The target is a TonB C-terminal domain-containing protein from Erythrobacter.

Target sequence: MTRYTYKPLRHLAVPVLALGLSLPMVASPALAGDQEQIEVTSKSEMKRWQDKATRKLNNALRQAPGRHSVVPGNGIVQIAFRMGADGRPEQLEVHSNSADWKAERMAKYAVKRLGNISDVPVGNADGARFVANIIFAADQIQHKELKLALARSERARLAAGEAESETIVLGG

Starting minibinder sequence: MSKDEIEVKLYTGYISAGDEPYEFTALRISLPDGRIIVIMDDQDGNVSVYVVYEDDEFKEEHIEVSEEEKEFLRRLLNALRSA

A model of the two together, with the target as the first chain:
């Protein structure tokens, strides 16, 4: 499940009052088409960005400290974070954790390894909220069960309000 | 340290962010002196050997093994999974 925020182009609204003088050109087909293309492209850009960031999370999990020392508990870890001043993930908080502290540490490590995220395709990256969803399972059957549970949780989060609908989701 | 307390356990994992999970098999051999030898077969068939410590989970030492040794260890892990 993927959500993203459209960048509103409020200043591109043709001045209505310019109409009082030369009104037929207010609706240039090229400008209207460009705005619609920008919105579709922005959805496509966000999806591609999320897929790329999700792949980085996966690769980072393979490199997590302690992955040789301990076996993480099974469950879902959700890490909330923001973009820091250097463009890297900052203010990491555990939104939820149904696994254990070892899984949480691996998840936080993976988020930190995202590196610079300032290329996220939104108008206000400084204000963006992110959440990373990471599934810890022992086998494929449990993984499918946890993936279904995550999908239900995300649907409920989306239904809960507009602030949650503006969160940029990575992972599962 | 008790020389009689060697523990051997086999673990598996299936961890993901998104569609390509990280899968692994790890054989863990706990030694009486507090060292744990980890023989790990991760995604892509890579076999590696580590020494980790019961009292410091972030302290780990990679043990270099030859390709011939990796092949033996891979066969060992496969045999243990089949038992």
């Amino acid at each position: 499940m993927t959500r993203y925020t459209y960048k509103p182009l409020r200043h591109l609204a043709v001045p209505v009052l310019a109409l009082g003088l030369s009104l037929p050109m207010v609706a240039s087909p090229a400008l209207a088409g460009d705005q619609e293309q920008i919105e579709v492209t922005s959805k496509s850009e966000m999806k591609r960005w999320q897929d790329k960031a999700t792949r980085k999370l996966n690769n980072a999990l393979r490199q997590a400290p302690g992955r040789h020392s301990v076996v993480p508990g099974n469950g879902i870890v959700q890490i909330a974070f923001r973009m820091g001043a250097d463009g890297r993930p900052e203010q990491l908080e555990v939104h939820s954790n149904s696994a254990d502290w070892k899984a949480e540490r691996m998840a936080k490590y993976a988020v930190k390894r995202l590196g610079n995220i300032s290329d996220v395709p939104v108008g206000n990256a400084d204000g963006a909220r992110f959440v990373a969803n990471i599934i810890f399972a022992a086998d494929q059957i449990q993984h499918k069960e946890l993936k279904l549970a995550l999908a239900r949780s995300e649907r409920a989060r989306l239904a809960a309000g507009e602030a949650e609908s503006e969160t940029i989701v990575l992972g599962g | 340290m008790s020389k009689d307390e060697i523990e051997v356990k086999l673990y598996t994992g299936y961890i993901s962010a998104g569609d390509e999970p990280y899968e692994f098999t790890a054989l863990r051999i706990s030694l009486p002196d507090g060292r744990i030898i980890v023989i790990m077969d991760d995604q892509d068939g890579n076999v590696s050997v580590y020494v980790v410590y019961e009292d410091d989970e972030f302290k780990e030492e990679h043990i270099e093994v030859s390709e011939e040794e990796k092949e033996f260890l891979r066969r060992l892990l496969n045999a243990l999974r089949s038992a």

All structures and binding effects described here are computed by a model, not measured.

## Design 1: Y14M and A17Y

With Y14M and A17Y, the binder is predicted to bind far more weakly than the starting sequence, which remains the template, the best design so far. In the template, binder Y14 pairs its backbone with target A137 and lies against D139, Q140 and H143, while binder A17 touches target L57 and hydrogen-bonds through its backbone to N58. The model cannot place the mutant reliably, so a lost aromatic surface and crowding at position 17 are only possible causes.

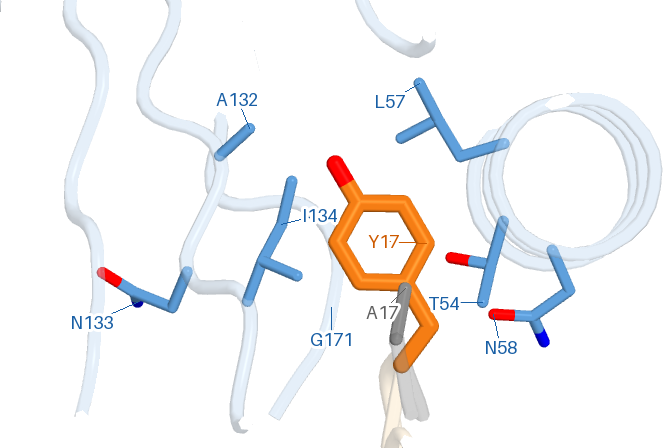
A17Y near target T54, L57 and N58, with the old side chain in gray, the new one in orange and target residues in blue. Only one of the repeated predictions is pictured each time, with dashes for its possible hydrogen bonds; only those that persist from model to model count as bonds in the text.

## Design 2: M40E and E60T

The pair M40E and E60T underperforms in silico and is dropped. Binder M40 rests against target H68 in the template, and binder E60 only grazes target G66 and H68. The mutant's binding mode is uncertain, but a carboxylate at position 40 may be costly to bury against this target loop.

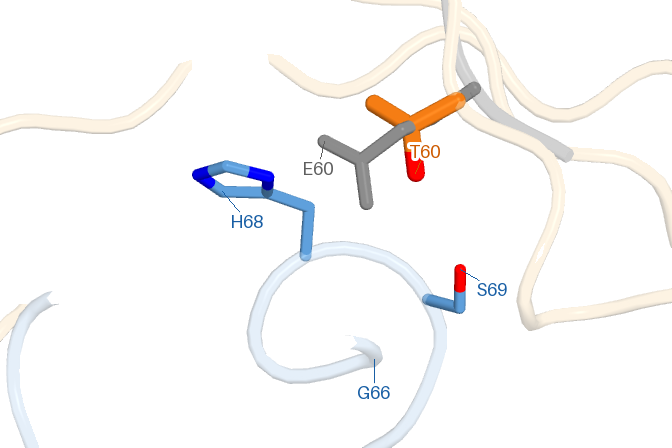
E60T, overlaid on the template's pose, beside target G66, H68 and S69.

## Design 3: S16P and D44N

Predicted binding is weaker with S16P and D44N. In the template, binder S16 pairs with the backbone of target I135 and hydrogen-bonds to H143, and binder D44 forms a salt bridge with target R62. No dependable structure emerges for the mutant. Proline lacks the amide hydrogen used in strand pairing and asparagine lacks a charge, so either could be responsible.

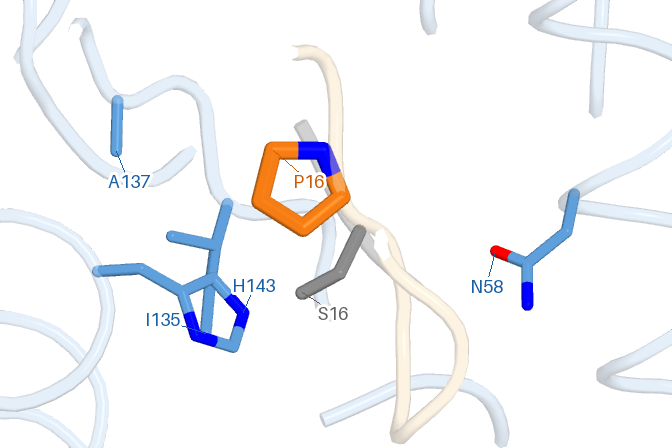
S16P with target N58, I135, A137 and H143.

## Design 4: I15M and R28Y

I15M with R28Y is far less likely to bind, by the model. The template's I15 sits against the hydrophobic target residues L61 and F136, and its R28 hydrogen-bonds to the target backbone at H68 and S69. The new contacts are unresolved. Flexible methionine may fit the patch less well than branched isoleucine, and tyrosine cannot reproduce arginine's array of hydrogen-bond donors.

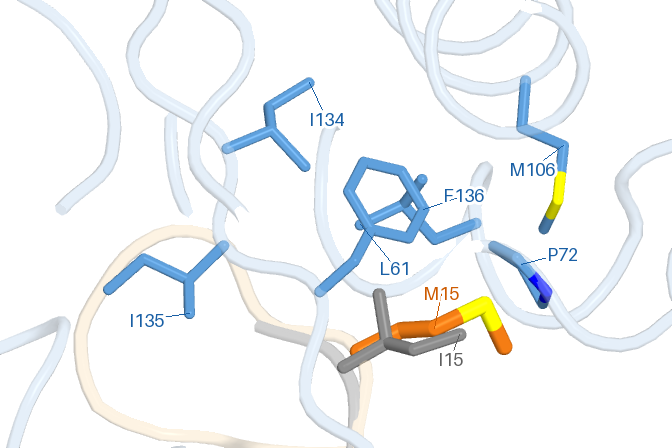
I15M among target L61, P72, I134 and F136.

## Design 5: Y14W and A17T

The Y14W and A17T mutant is expected to be a weaker binder. Binder W14 keeps the tyrosine's contacts, and T17 adds hydrogen bonds to target N58 and the G172 backbone. Elsewhere, however, binder Y11 leaves target V71, and binder T12 and R28 lose hydrogen bonds to target A138 and S69, respectively. The larger side chains may shift the binder, so local gains need to be weighed against the whole interface.

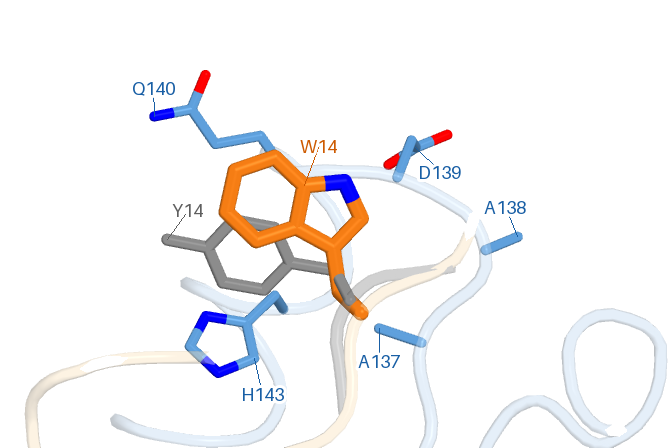
Y14W alongside target A137, D139, Q140 and H143.

## Design 6: S16Y and Y22R

Combining S16Y with Y22R makes predicted binding much weaker. The template's small S16 lies against target H143, while its Y22 rests on target R62 and hydrogen-bonds to R67. The model settles on no clear complex. Plausibly, tyrosine crowds the paired strands, and the new arginine is repelled by the target's arginines.

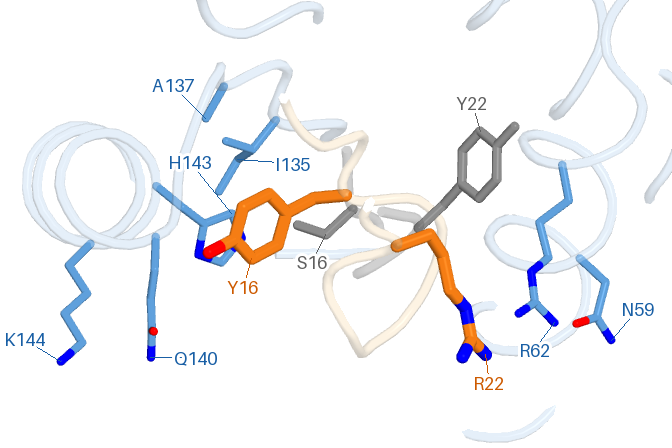
S16Y and Y22R, overlaid on the template's pose, with target R62, I135 and H143.

## Design 7: Y14D and G18H

Y14D together with G18H underperforms by a wide margin in silico. In the template, binder Y14 covers target D139, Q140 and H143, and binder G18 lightly brushes target T54, K147, G171 and G172. Aspartate would replace a broad ring with a negative charge near target D139, and histidine may be too large for the loop. Without a reliable mutant structure, both ideas remain inferences.

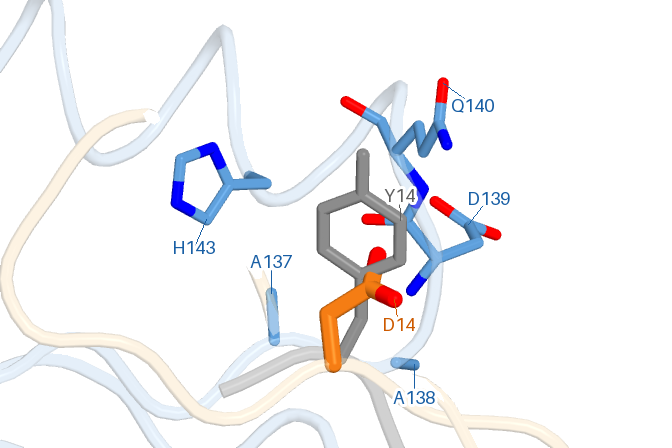
Y14D near target D139, Q140 and H143.

## Design 8: Y14W and S16E

A binder carrying Y14W and S16E is predicted to bind more weakly. Both positions keep their backbone pairing, and binder E16 gains a salt bridge with target K147. Yet binder T12 and R28 again lose their hydrogen bonds to target A138 and S69. Design 5 shares these losses and the tryptophan, which casts suspicion on Y14W without isolating it.

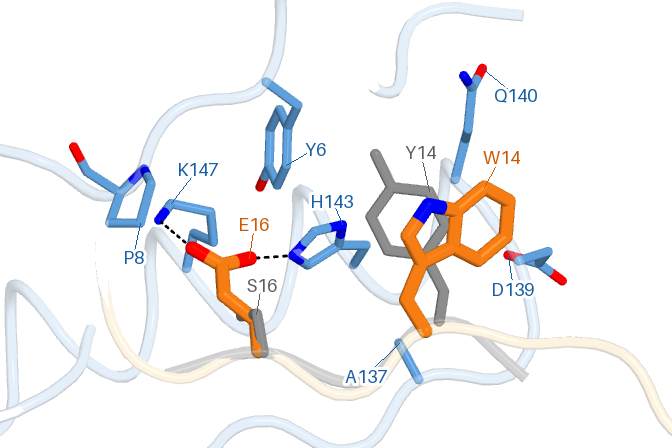
Y14W and S16E with target A137, Q140, H143 and K147.

## Design 9: S16D and A17D

S16D and A17D leave the design less likely to bind, by the model. The template's S16 hydrogen-bonds to target H143, and its A17 offers a methyl group to target L57. The mutant's placement is uncertain, but adjacent carboxylates may be hard to strip of water, especially beside a leucine.

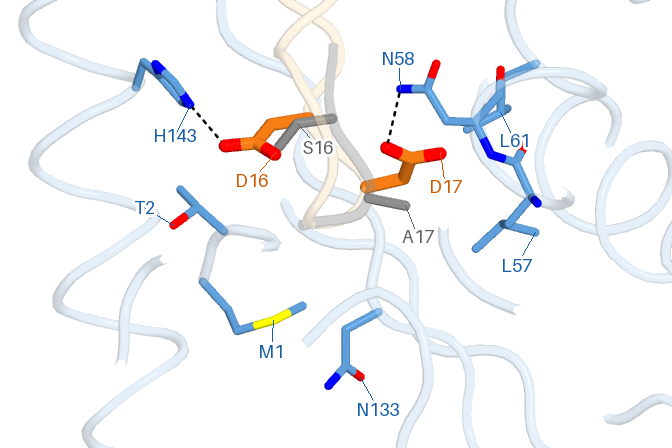
S16D and A17D with target L57, N58, L61 and H143.

## Design 10: G13N and S16E

With G13N and S16E, predicted binding is weaker, so the starting sequence is still the template. Binder N13, like the glycine, hardly meets the target. Binder E16 again forms a salt bridge to target K147, but binder D19 loses its own bridge to that lysine, and binder T12 loses its bond to target A138. The new charge pair may simply replace an existing one.

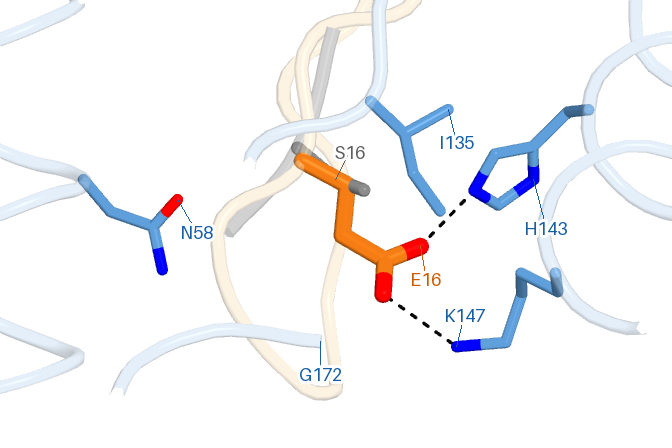
S16E beside target I135, H143 and K147.

## Design 11: E20D and H62Y

The design with E20D and H62Y outperforms the template in silico and takes its place. Binder D20 keeps the backbone hydrogen bond to target N58 and adds a salt bridge with target R62, perhaps because the shorter side chain positions its charge better. Binder Y62 just reaches target R67, whereas the histidine has no stable contact. Binder A17 and Y22 also gain hydrogen bonds to target G172 and H68, respectively. Either mutation could account for the gain.

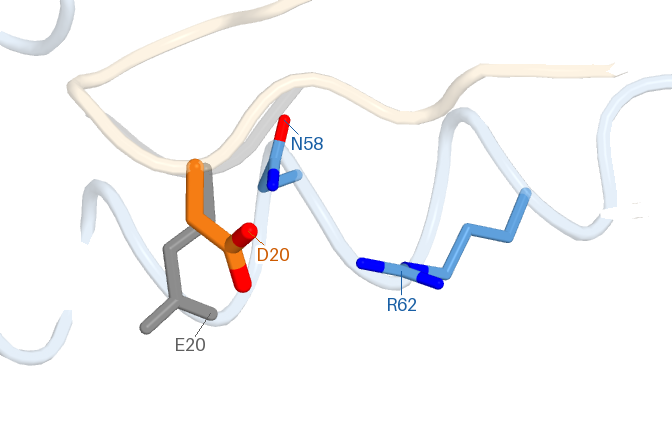
E20D next to target N58 and R62.

## Design 12: Y11K and M40E

Adding Y11K and M40E gives what is expected to be a much weaker binder, and neither is kept. In the template, binder Y11 and M40 lie against target V71 and H68, respectively. The mutant has no trustworthy pose, but both changes put a charge where an uncharged side chain provides packing. M40E has now fared poorly with two different partners.

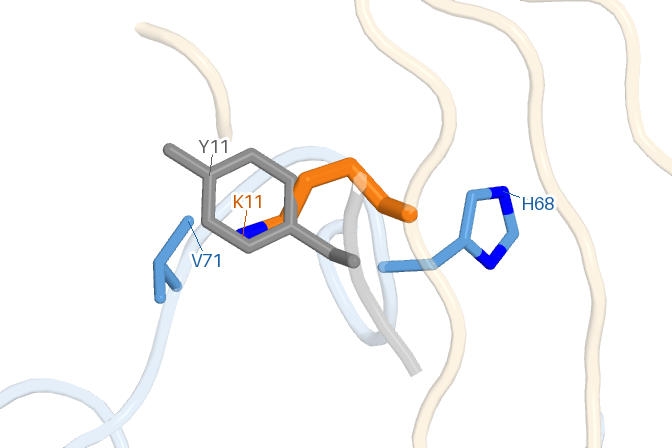
Y11K near target H68 and V71.

## Design 13: M40K and Y50T

The M40K and Y50T mutant is predicted to bind more tightly and becomes the template. Binder K40 still lies along target H68, as methionine does, and adds hydrogen bonds to H68 and the R67 backbone, despite that arginine's like charge. The smaller binder T50 gives up a hydrogen bond to target H68 but stays in contact, while binder E60 gains a bond to the H68 backbone. Lysine may suit this site because, unlike glutamate, it ends a long nonpolar stem with a hydrogen-bond donor, though Y50T may contribute too.

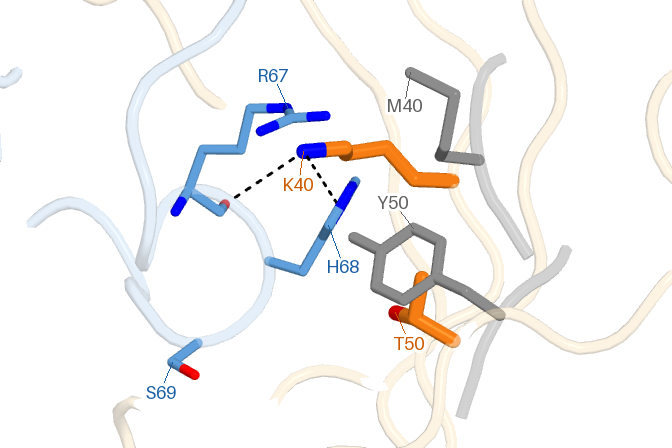
M40K and Y50T against target R67, H68 and S69.

## Design 14: G13A and D41L

Predicted binding is stronger with G13A and D41L, and both carry forward. Binder position 13 only skims target A137 and A138 before and after, and position 41 has no stable target contact, so direct contacts do not explain the result. Elsewhere, binder G18 gains a backbone hydrogen bond to target K147 and binder P21 meets target H143, while binder A17 loses its bond to target G172. Alanine and leucine generally suit strands better than glycine and aspartate, so they may steady the binder's sheet.

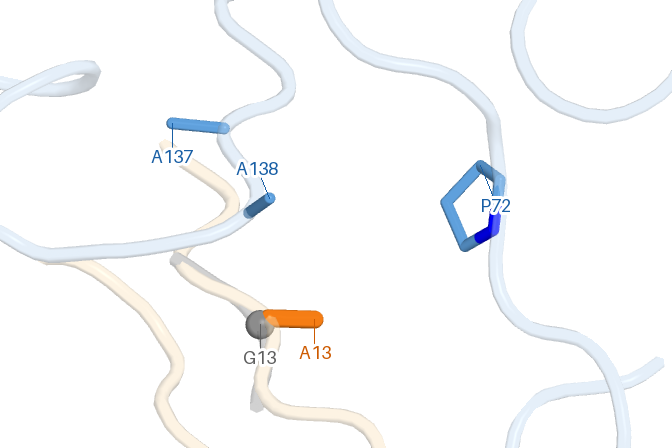
G13A near target P72, A137 and A138.

## Design 15: G18S and Y53N

G18S and Y53N make the design more likely to bind, by the model, and join the template. Binder S18 trades the glycine's backbone hydrogen bond to target K147 for packing and a hydrogen bond with target N58. Binder A17 regains its bond to target G172, and binder Y62 gains one to target H68. Position 53 makes no lasting target contact as either residue. A small polar side chain at 18 is thus the more visible explanation, although an indirect effect of Y53N is possible.

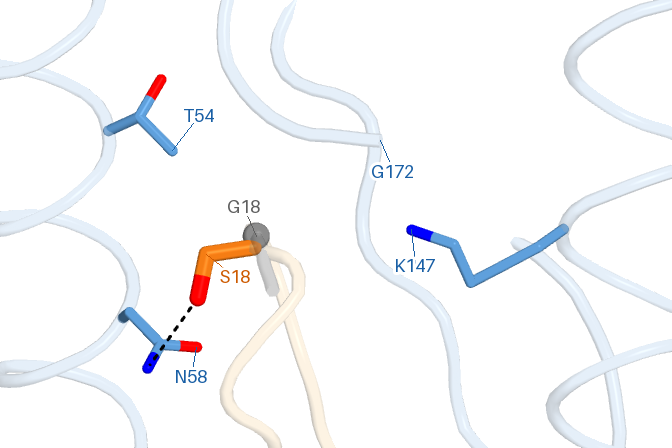
G18S among target T54, N58, K147 and G172.

## Design 16: R28I and Y62F

R28I plus Y62F greatly underperforms in silico, leaving the template unchanged. Binder I28 touches target V71 but lacks the arginine's hydrogen bond to the S69 backbone. Binder F62 stays against target H68 but has no hydroxyl to bond with it, and binder I15 loses contact with target L61. Nonpolar contact seems a poor substitute for hydrogen bonds along this target loop.

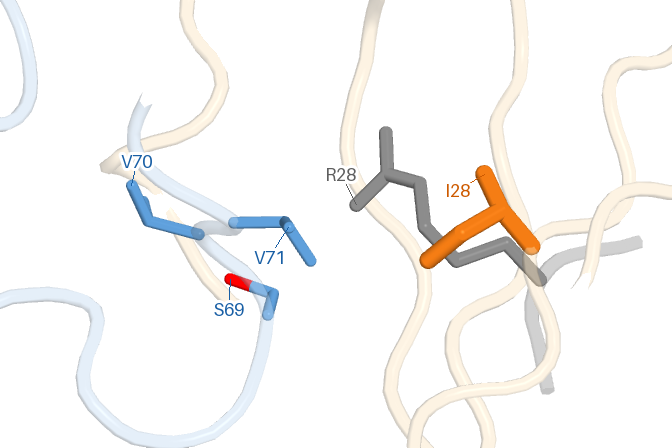
R28I beside target S69, V70 and V71.

## Design 17: P21Q and E60N

With P21Q and E60N, the design is predicted to bind far more weakly and is set aside. The template's P21 rests on target H143, and its E60, marginal at the start, now hydrogen-bonds to the backbone of target H68 and S69 and to the S69 side chain. The model offers no reliable mutant complex. Shorter, neutral asparagine may fail to sustain that network, and losing proline may loosen the binder's loop.

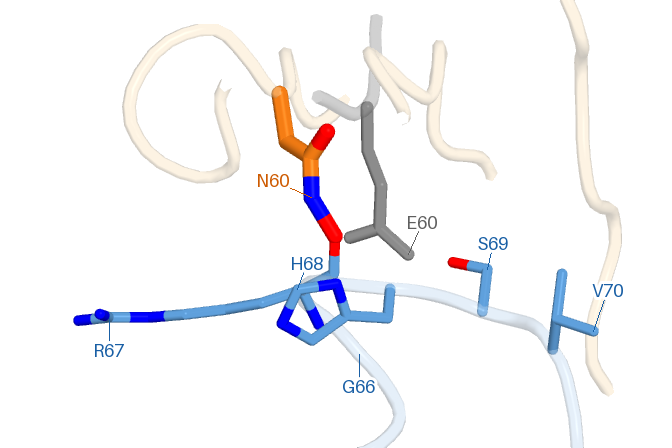
E60N along the target loop from G66 to V70.

## Design 18: Y22K and E57Q

The Y22K and E57Q mutant is expected to be a far weaker binder and is not retained. Binder K22 still touches target R62, but brings a like charge in place of an aromatic ring, and binder D44 loses its salt bridge to that arginine. Binder Q57 forfeits the glutamate's salt bridge with target K102 and only grazes S69 and V70. Both mutations plausibly worsen the match to a positively charged surface.

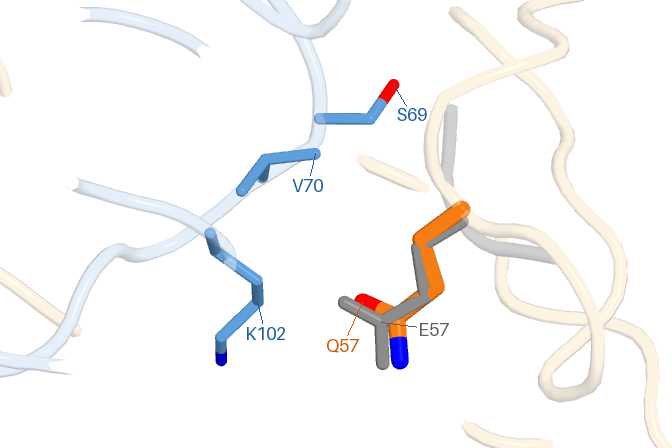
E57Q with target S69, V70 and K102.

## The final design and what the target favors

Design 15 is the best overall, and its predicted binding is far stronger than that of the starting sequence, with a confidently modelled interface. It carries G13A, G18S, E20D, M40K, D41L, Y50T, Y53N and H62Y.

Final sequence: MSKDEIEVKLYTAYISASDDPYEFTALRISLPDGRIIVIKLDQDGNVSVTVVNEDDEFKEEYIEVSEEEKEFLRRLLNALRSA

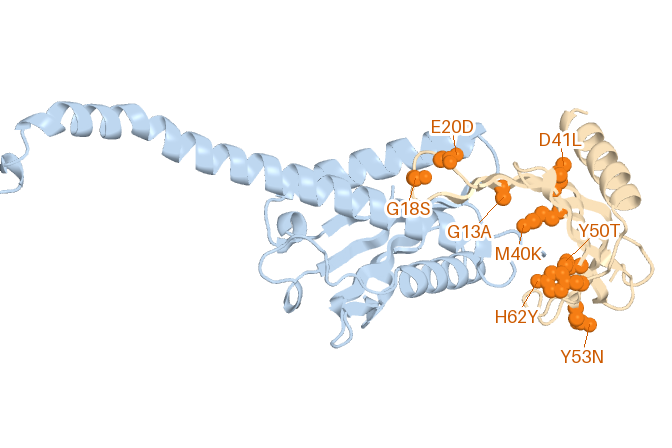
The final complex, with the target in pale blue, the binder in pale orange and side chains that differ from the start as orange spheres.

Because the mutations come in pairs, preferences at single positions are inferences. The predictions favor a binder strand that pairs with target I135 and A137, with tyrosine at binder position 14, isoleucine at 15 against target L61 and F136, and serine at 16 beside target H143. Binder Y11 and T12 extend this contact to target V71 and A138. In the following loop, the small binder residues A17 and S18 fit against target L57 and N58.

Along the target loop from R67 to S69, the model favors side chains that can hydrogen-bond, often to the backbone: binder R28, K40, T50, E60 and Y62. Nearby, binder F58 supplies aromatic packing against target P65, V70 and W101. The acidic binder residues D19, D44 and E57 meet target K147, R62 and K102, respectively, and binder Y22 lays a neutral ring on target R62. Binder D20 holds target N58 through its backbone, though its salt bridge is absent from the final model.

The predictions argue against replacing binder Y14, placing bulky or acidic residues at 16 and 17, or interrupting the paired strand with proline. They also disfavor a positive charge at 11 or 22, glutamate at 40, and the loss of polar groups that hold the target loop. They favor new contacts that leave the strand pairing and the surrounding hydrogen bonds largely intact.